# Tuning a nanobody against a ubiquitin-like protein

The target was a ubiquitin-like protein from Clupeocephala.

Target sequence: MTSQRDLDTVNLRLILVSGKTQDFTFSPNDSATDIARHVFENWPAGWEEESVSSPSILRLIFQGRFLHGNVTLGALKLPPGRTTVMHLVARETLPEPNSHGQRNREKTTESSCCLLL

Starting nanobody, numbered sequentially along the chain: QVQLVESGGGLVQAGDSLTLSCAASGRTISTYIMGWFRQHPGKEREFVASITATRGVPYYADSVKGRFTISRDDVKNMVYLQMNSLKPEDTAVYYCAALQYTTRYYRASSYDYWGQGTQVTVSS

Computed backbone of the complex, before any changes:
């Protein structure tokens, strides 16, 4: 009945820009999106000034980088048995995920190096 | 620090409805995820339903979805489980439980506080 995943936990300390913190226990299969949704649905006492209107505004920062929403905690290979610190921030706008520089480019000859928007 | 007491169990016939209540004391439940679990004879406790703290978002086990409704009243410090269209397989001891700061709401082992349970028996 019990899977290996049911026995594994990931402890995170989330830190707000204000300096407020709260410790959480997650599973390796929880994604950054799952974590943001959980915190939005279960906003800690004392965080009222930092309230947001949607879980999609919340982003996690780990080791100086934003985590993409589909990244799971298990994919990060965190040290077992230790609390990992991440920042939780509000970000109002996200870049388009598949806008590549479409290019334009181009004139025939080689100025193929056009940026695409 | 949180004490939970279930009530409302009893003997009913298949197809009947029943409402379970969970009274919390010692501390407000406003920052807790609240859950209902049940235990069939000889089996481990299994997840029935949970409701999130701030937003009150419910989650249900597949076996009860559409028939059971969890709700909370943080002013009265109460949690409820409305059980409709009861079946003999719903016969179990039902437990109220409380949890904070984790996504693991479906795991009995993650819950910090438990009630003593209330028996629900559904006869055919």
């Amino acid at each position: 009945m019990t899977s290996q995943r049911d026995l594994d936990t990931v402890n995170l300390r989330l830190i707000l820009v204000s300096g407020k913190t709260q410790d959480f226990t997650f599973s390796p299969n929880d994604s950054a999106t799952d974590i943001a949704r959980h915190v939005f649905e279960n906003w800690p006492a004392g965080w009222e000034e930092e309230s947001v209107s949607s879980p999609s505004i919340l982003r996690l920062i780990f080791q100086g980088r934003f985590l993409h929403g589909n990244v799971t905690l298990g994919a990060l290979k965190l040290p077992p048995g230790r609390t990992t610190v991440m920042h939780l921030v509000a970000r109002e706008t996200l870049p388009e995920p598949n806008s590549h520089g479409q290019r334009n480019r181009e004139k025939t000859t080689e100025s193929s190096c056009c940026l695409l928007l | 620090q949180v004490q939970l007491v279930e009530s409302g169990g009893g003997l009913v016939q298949a197809g009947d409805s029943l409402t379970l209540s969970c009274a919390a004391s010692g501390r407000t439940i406003s920052t807790y995820i609240m859950g209902w679990f049940r235990q069939h004879p000889g089996k481990e406790r299994e997840f029935v339903a949970s409701i999130t703290a701030t937003r009150g978002v419910p989650y249900y086990a597949d076996s009860v979805k559409g028939r059971f409704t969890i709700s909370r009243d943080d002013v009265k410090n109460m949690v409820y489980l409305q059980m409709n269209s009861l079946k003999p397989e719903d016969t179990a001891v039902y437990y109220c439980a409380a949890l904070q700061y984790t996504t693991r709401y479906y795991r009995a082992s993650s819950y910090d506080y438990w009630g003593q349970g209330t028996q629900v028996t559904v006869s055919s």

All structures and effects on binding described here are computed predictions, and none has been tested experimentally.

## Phenylalanine in place of Tyr101

With phenylalanine in place of the nanobody's Tyr101, in the CDR3 loop, the design ranked about the same. Both rings rested against the target's Gln22, Phe24 and Pro44, and both residues made a backbone-to-backbone hydrogen bond with its Thr25. The tyrosine hydroxyl therefore seemed to add little. The neighboring nanobody residue, Thr102, lost its backbone hydrogen bond to the target's His38 at no evident cost. The starting sequence remained the working design.

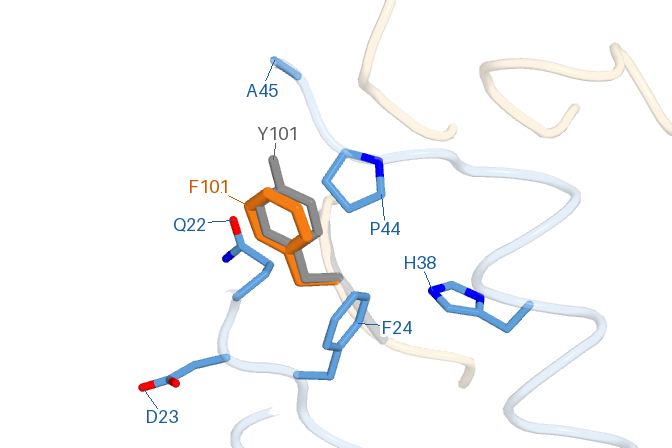
Phenylalanine (new, orange) in place of Tyr101 (old, gray), with target residues including Gln22, Phe24 and Pro44 in blue. Here and below, any dashes link polar atoms that lie close in one sampled model; some don't hold up in repeat predictions, and the text doesn't count them.

## Isoleucine in place of Thr52

Isoleucine in place of Thr52, in CDR2, ranked far worse. Threonine had nestled against the target's Glu41 and Asn42, whereas the mutant could not be placed reliably on the target. Isoleucine is larger and entirely nonpolar, which may have suited it poorly to a spot beside two polar residues.

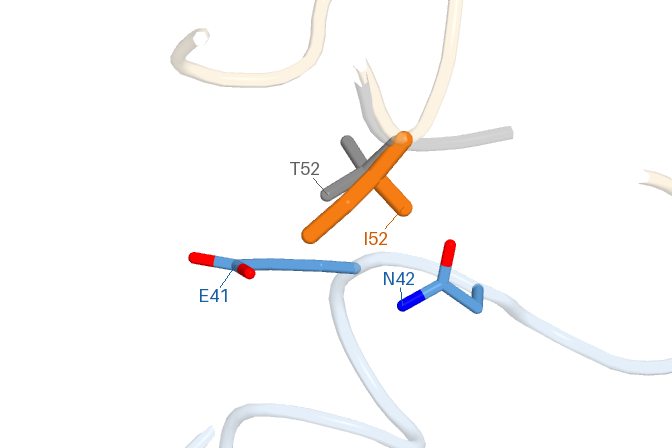
Isoleucine in place of Thr52, overlaid on the earlier pose beside the target's Glu41 and Asn42.

## Histidine in place of Tyr59

The design ranked worse with histidine in place of Tyr59. This CDR2 tyrosine had formed a hydrogen bond with the target's Glu41, but histidine, probably too short to span the gap, found no lasting partner. The bond from the nanobody's Thr102 to the target's His38 also disappeared. Since the Phe101 design had tolerated that same loss, the missing Glu41 bond was the likelier cause.

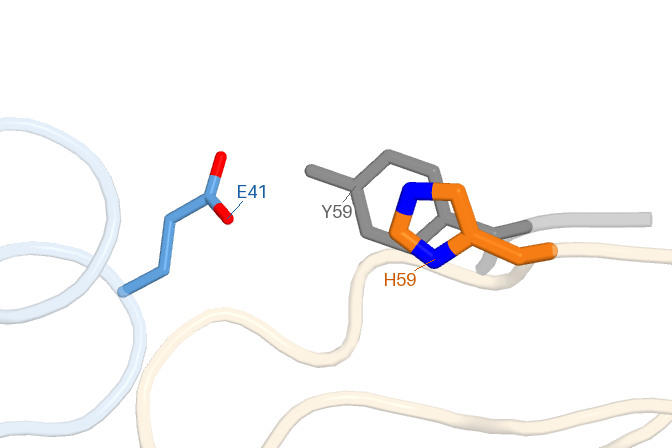
Histidine in place of Tyr59, shown with the target's Glu41.

## Proline in place of Tyr101

Proline in place of Tyr101 produced a far worse ranking and no dependable model of the complex. Proline lacks both the aromatic ring that had covered the target's Gln22, Phe24 and Pro44 and the amide hydrogen that lets a backbone donate a hydrogen bond. It may thus have disturbed the pairing with the target's Thr25 as well as the packing.

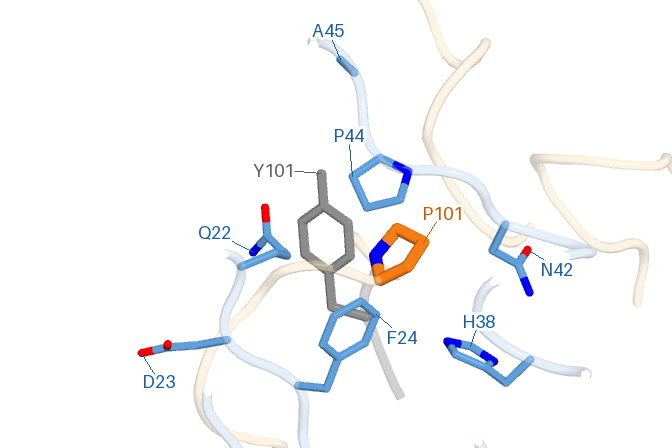
Proline in place of Tyr101, superimposed on the earlier pose near the target's Gln22, Phe24 and Pro44.

## Valine in place of Thr103

Putting valine in place of Thr103, in CDR3, made the design rank far worse and left its position on the target uncertain. Threonine had touched the target's Phe26, Asp30 and His38 and formed a hydrogen bond with Asp30. Valine has nearly the same shape, with a methyl group where threonine has a hydroxyl. That close comparison suggested that the hydroxyl mattered, plausibly as a partner for the aspartate.

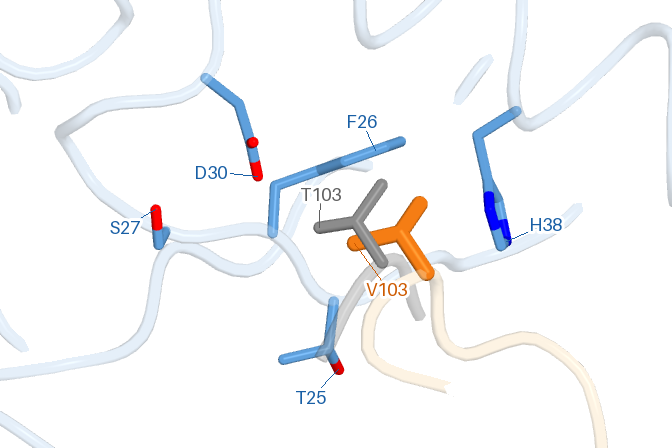
Valine in place of Thr103, among the target's Phe26, Asp30 and His38.

## Glycine in place of Arg104

Glycine in place of Arg104 ranked far worse. The CDR3 arginine had lain against the target's Thr9, with hydrogen bonds to Ser27 and the backbone of Asp8. The glycine design yielded no trustworthy pose. Removing the side chain gave up those contacts and may also have loosened the loop, and this design alone could not separate the two effects.

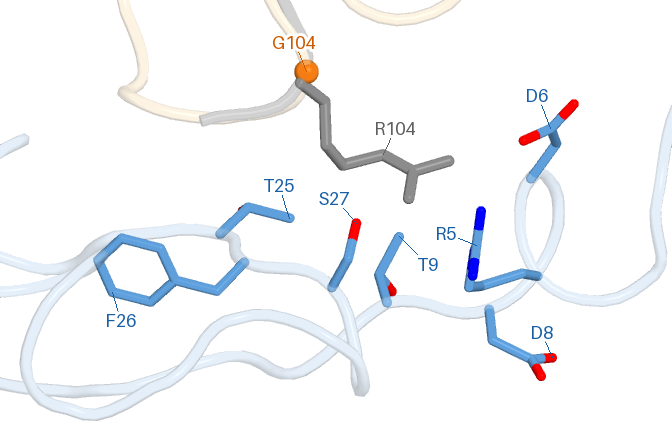
Glycine in place of Arg104, laid over the earlier pose with the target's Asp8, Thr9 and Ser27.

## Leucine in place of Arg104

With leucine in place of Arg104, the design ranked better and became the working design. Leucine made neither of the arginine's hydrogen bonds and only brushed the target's Thr9, Thr25 and Ser27, so the contacts did not explain the gain. Those bonds were evidently dispensable. Taken with the glycine result, this suggested that the position needed a side chain, perhaps to steady the loop, but did not need a charge.

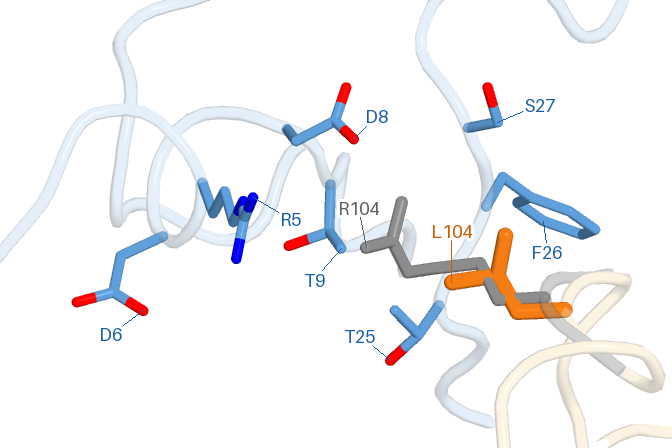
Leucine in place of Arg104, near the target's Asp8, Thr9, Thr25 and Ser27.

## Leucine in place of Ile33

Leucine in place of Ile33, in CDR1, ranked worse than the working design. Isoleucine had sat firmly against the target's Asn42, while leucine only grazed it. The two side chains have the same atoms but branch at different points, and isoleucine's branch near the backbone apparently fitted this spot more closely.

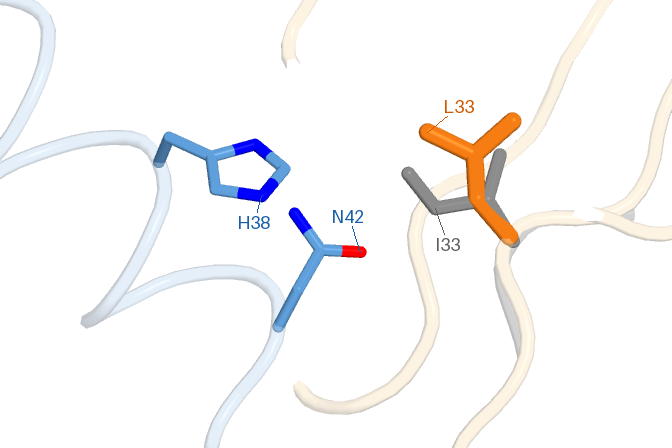
Leucine in place of Ile33, alongside the target's His38 and Asn42.

## Leucine in place of Tyr101

A far worse ranking followed from leucine in place of Tyr101. Leucine kept the backbone bond with the target's Thr25 and still met Gln22 and Phe24, but it no longer reached Pro44. Elsewhere, the nanobody's Thr31 lost touch with the target's Ala45, while its Thr54 gained contact with Asn42. Being hydrophobic was apparently not enough: a broad, flat ring seemed necessary to bridge Phe24 and Pro44.

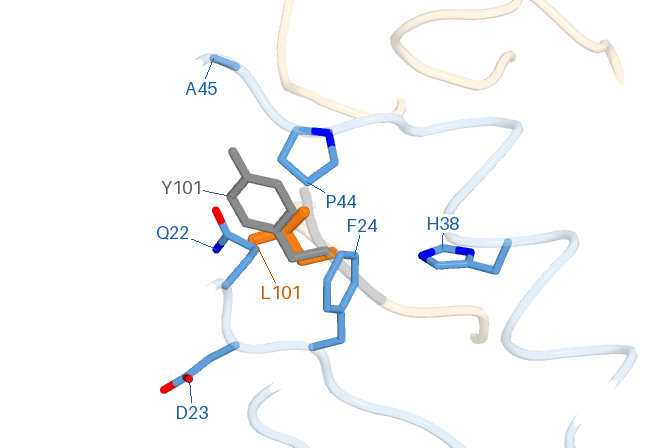
Leucine in place of Tyr101, with the target's Gln22, Phe24, Pro44 and Ala45.

## Lysine in place of Tyr101

Lysine in place of Tyr101 ranked far worse, with no reliable binding arrangement predicted. Lysine is long, but it is also narrow, flexible and charged. It was probably a poor substitute for a ring against the nonpolar surfaces of the target's Phe24 and Pro44.

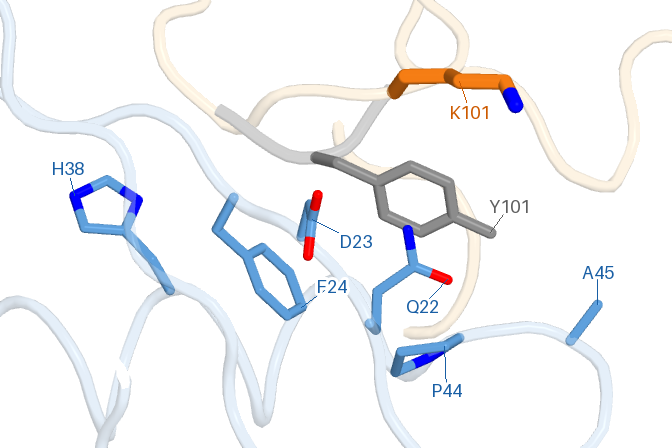
Lysine in place of Tyr101, near the target's Gln22, Phe24 and Pro44.

## Glycine in place of Tyr101

The design with glycine in place of Tyr101 ranked far worse and had no well-defined pose. Glycine could in principle still pair with the backbone of the target's Thr25, but it offered no side chain to Gln22, Phe24 or Pro44. Of the replacements at this position, only phenylalanine had matched tyrosine, which pointed to the aromatic ring as the key feature.

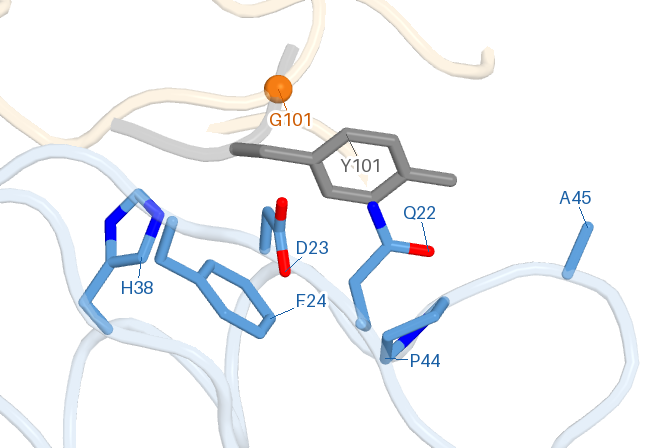
Glycine in place of Tyr101, shown with the target's Gln22, Phe24 and Pro44.

## Serine in place of Thr52

Serine in place of Thr52 ranked better, and the mutation joined Leu104 in the working design. Threonine had contacted both Glu41 and Asn42 on the target, whereas serine contacted only Glu41, so added contact did not account for the improvement. Serine keeps the hydroxyl and sheds a methyl group. Given the isoleucine result, one plausible reading was that space was tight and a smaller polar residue let CDR2 settle more comfortably.

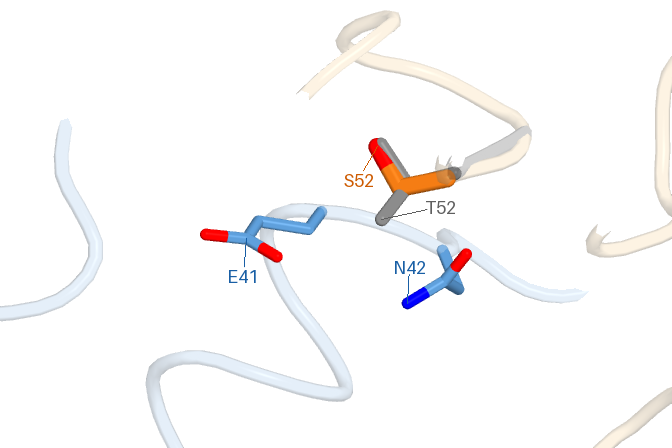
Serine in place of Thr52, next to the target's Glu41 and Asn42.

## Serine in place of Thr31

Serine in place of Thr31, in CDR1, left the ranking essentially unchanged. Threonine had leaned on the target's Ala45, and the smaller serine made only glancing contact with it. That bit of packing seemed to contribute little, and the working design kept threonine.

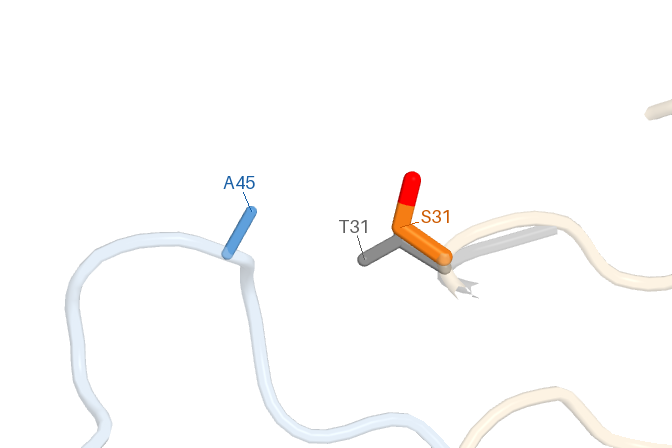
Serine in place of Thr31, beside the target's Ala45.

## Threonine in place of Ser109

With threonine in place of Ser109, the design ranked on a par with the working design. This CDR3 serine had rested against the target's Arg5, while threonine made no consistent contact with the target. The Arg5 contact thus appeared to be of minor importance, and the mutation was not carried forward.

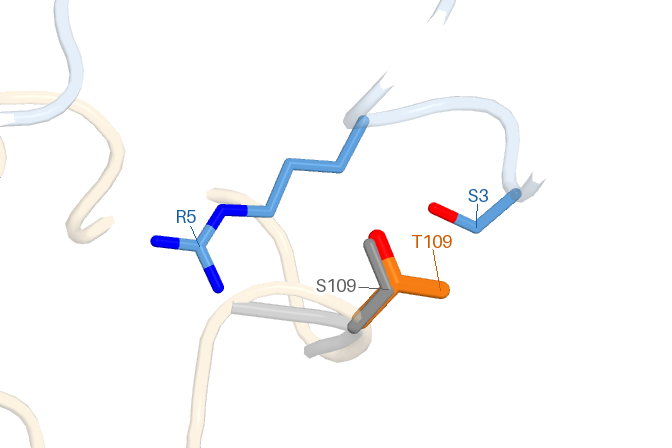
Threonine in place of Ser109, with the target's Ser3 and Arg5.

## Histidine in place of Ser52

Histidine in place of Ser52 ranked far worse. Serine had fitted against the target's Glu41, but the histidine design could not be positioned with any certainty. Histidine is polar, so the result suggested that polarity could not make up for the bulk of a ring in this space.

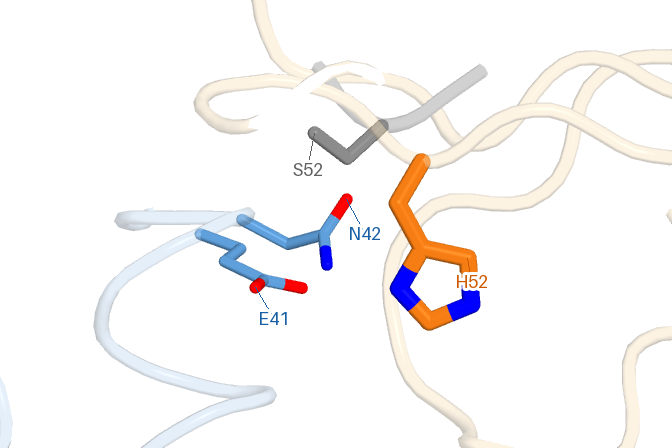
Histidine in place of Ser52, near the target's Glu41 and Asn42.

## Lysine in place of Ser52

The ranking was far worse with lysine in place of Ser52, and no convincing complex emerged. A positive charge might seem a natural partner for the target's Glu41, which serine had touched, but a long side chain needs room. Isoleucine, histidine and lysine differ widely in chemistry, yet all are larger than threonine and all fared poorly here, making size the simplest explanation.

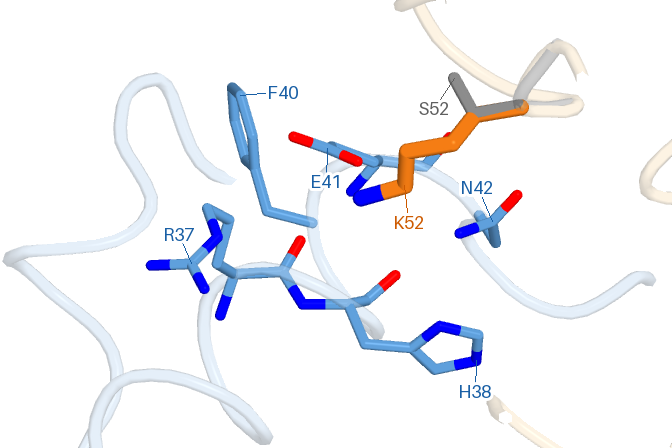
Lysine in place of Ser52, overlaid on the earlier pose among the target's His38, Glu41 and Asn42.

## Asparagine in place of Arg55

Asparagine in place of Arg55, in CDR2, ranked far worse and left the pose unresolved. Arginine had lain along the target's Phe40 and Glu41 and made a backbone-to-backbone hydrogen bond with Glu41. Asparagine could in principle keep that bond, so the loss more likely reflected its shorter reach, its lack of charge or a change in loop shape.

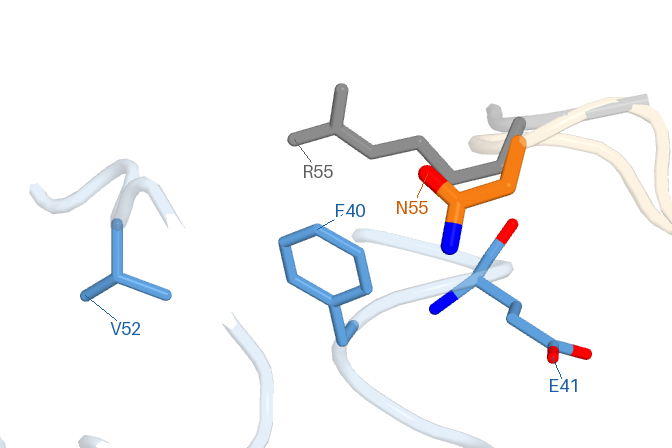
Asparagine in place of Arg55, superimposed on the earlier pose with the target's Phe40, Glu41 and Val52.

## The final design

The best design carried two mutations, leucine in place of Arg104 and serine in place of Thr52, and ranked far better than the start.

Final sequence: QVQLVESGGGLVQAGDSLTLSCAASGRTISTYIMGWFRQHPGKEREFVASISATRGVPYYADSVKGRFTISRDDVKNMVYLQMNSLKPEDTAVYYCAALQYTTLYYRASSYDYWGQGTQVTVSS

Its interface was predicted with confidence and retained most of the original contacts. Leu104 rested on the target's Ser27. Contacts absent from the starting model included a salt bridge from the nanobody's Arg107 to the target's Asp8, a backbone pairing of its Thr103 with the target's Thr25, and packing of its Ser109 on the target's Arg5. What each contributed was not established.

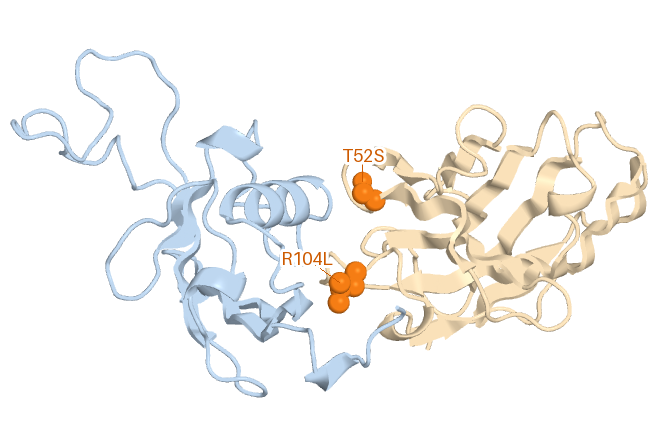
The whole final complex, with the target in pale blue, the nanobody in pale orange and the changed side chains, Ser52 and Leu104, as orange spheres.

## What this target wants from a binder

In CDR3, the predictions favored an aromatic ring at position 101, either tyrosine or phenylalanine, covering the target's Gln22, Phe24 and Pro44 while the backbone paired with Thr25. They favored threonine at 103, probably for its hydrogen bond to the target's Asp30, and leucine over arginine at 104.

Around the target's Glu41 and Asn42, they favored a small serine at nanobody position 52, a tyrosine at 59 long enough to bond with Glu41, arginine at 55 and isoleucine at 33. Positions 31 and 109 tolerated an exchange between serine and threonine.

The changes to avoid, by these predictions, were losing the ring at 101 or the hydroxyl at 103, glycine at 104, anything bulky at 52, the shorter side chains tried at 55 and 59, and leucine's different branching at 33.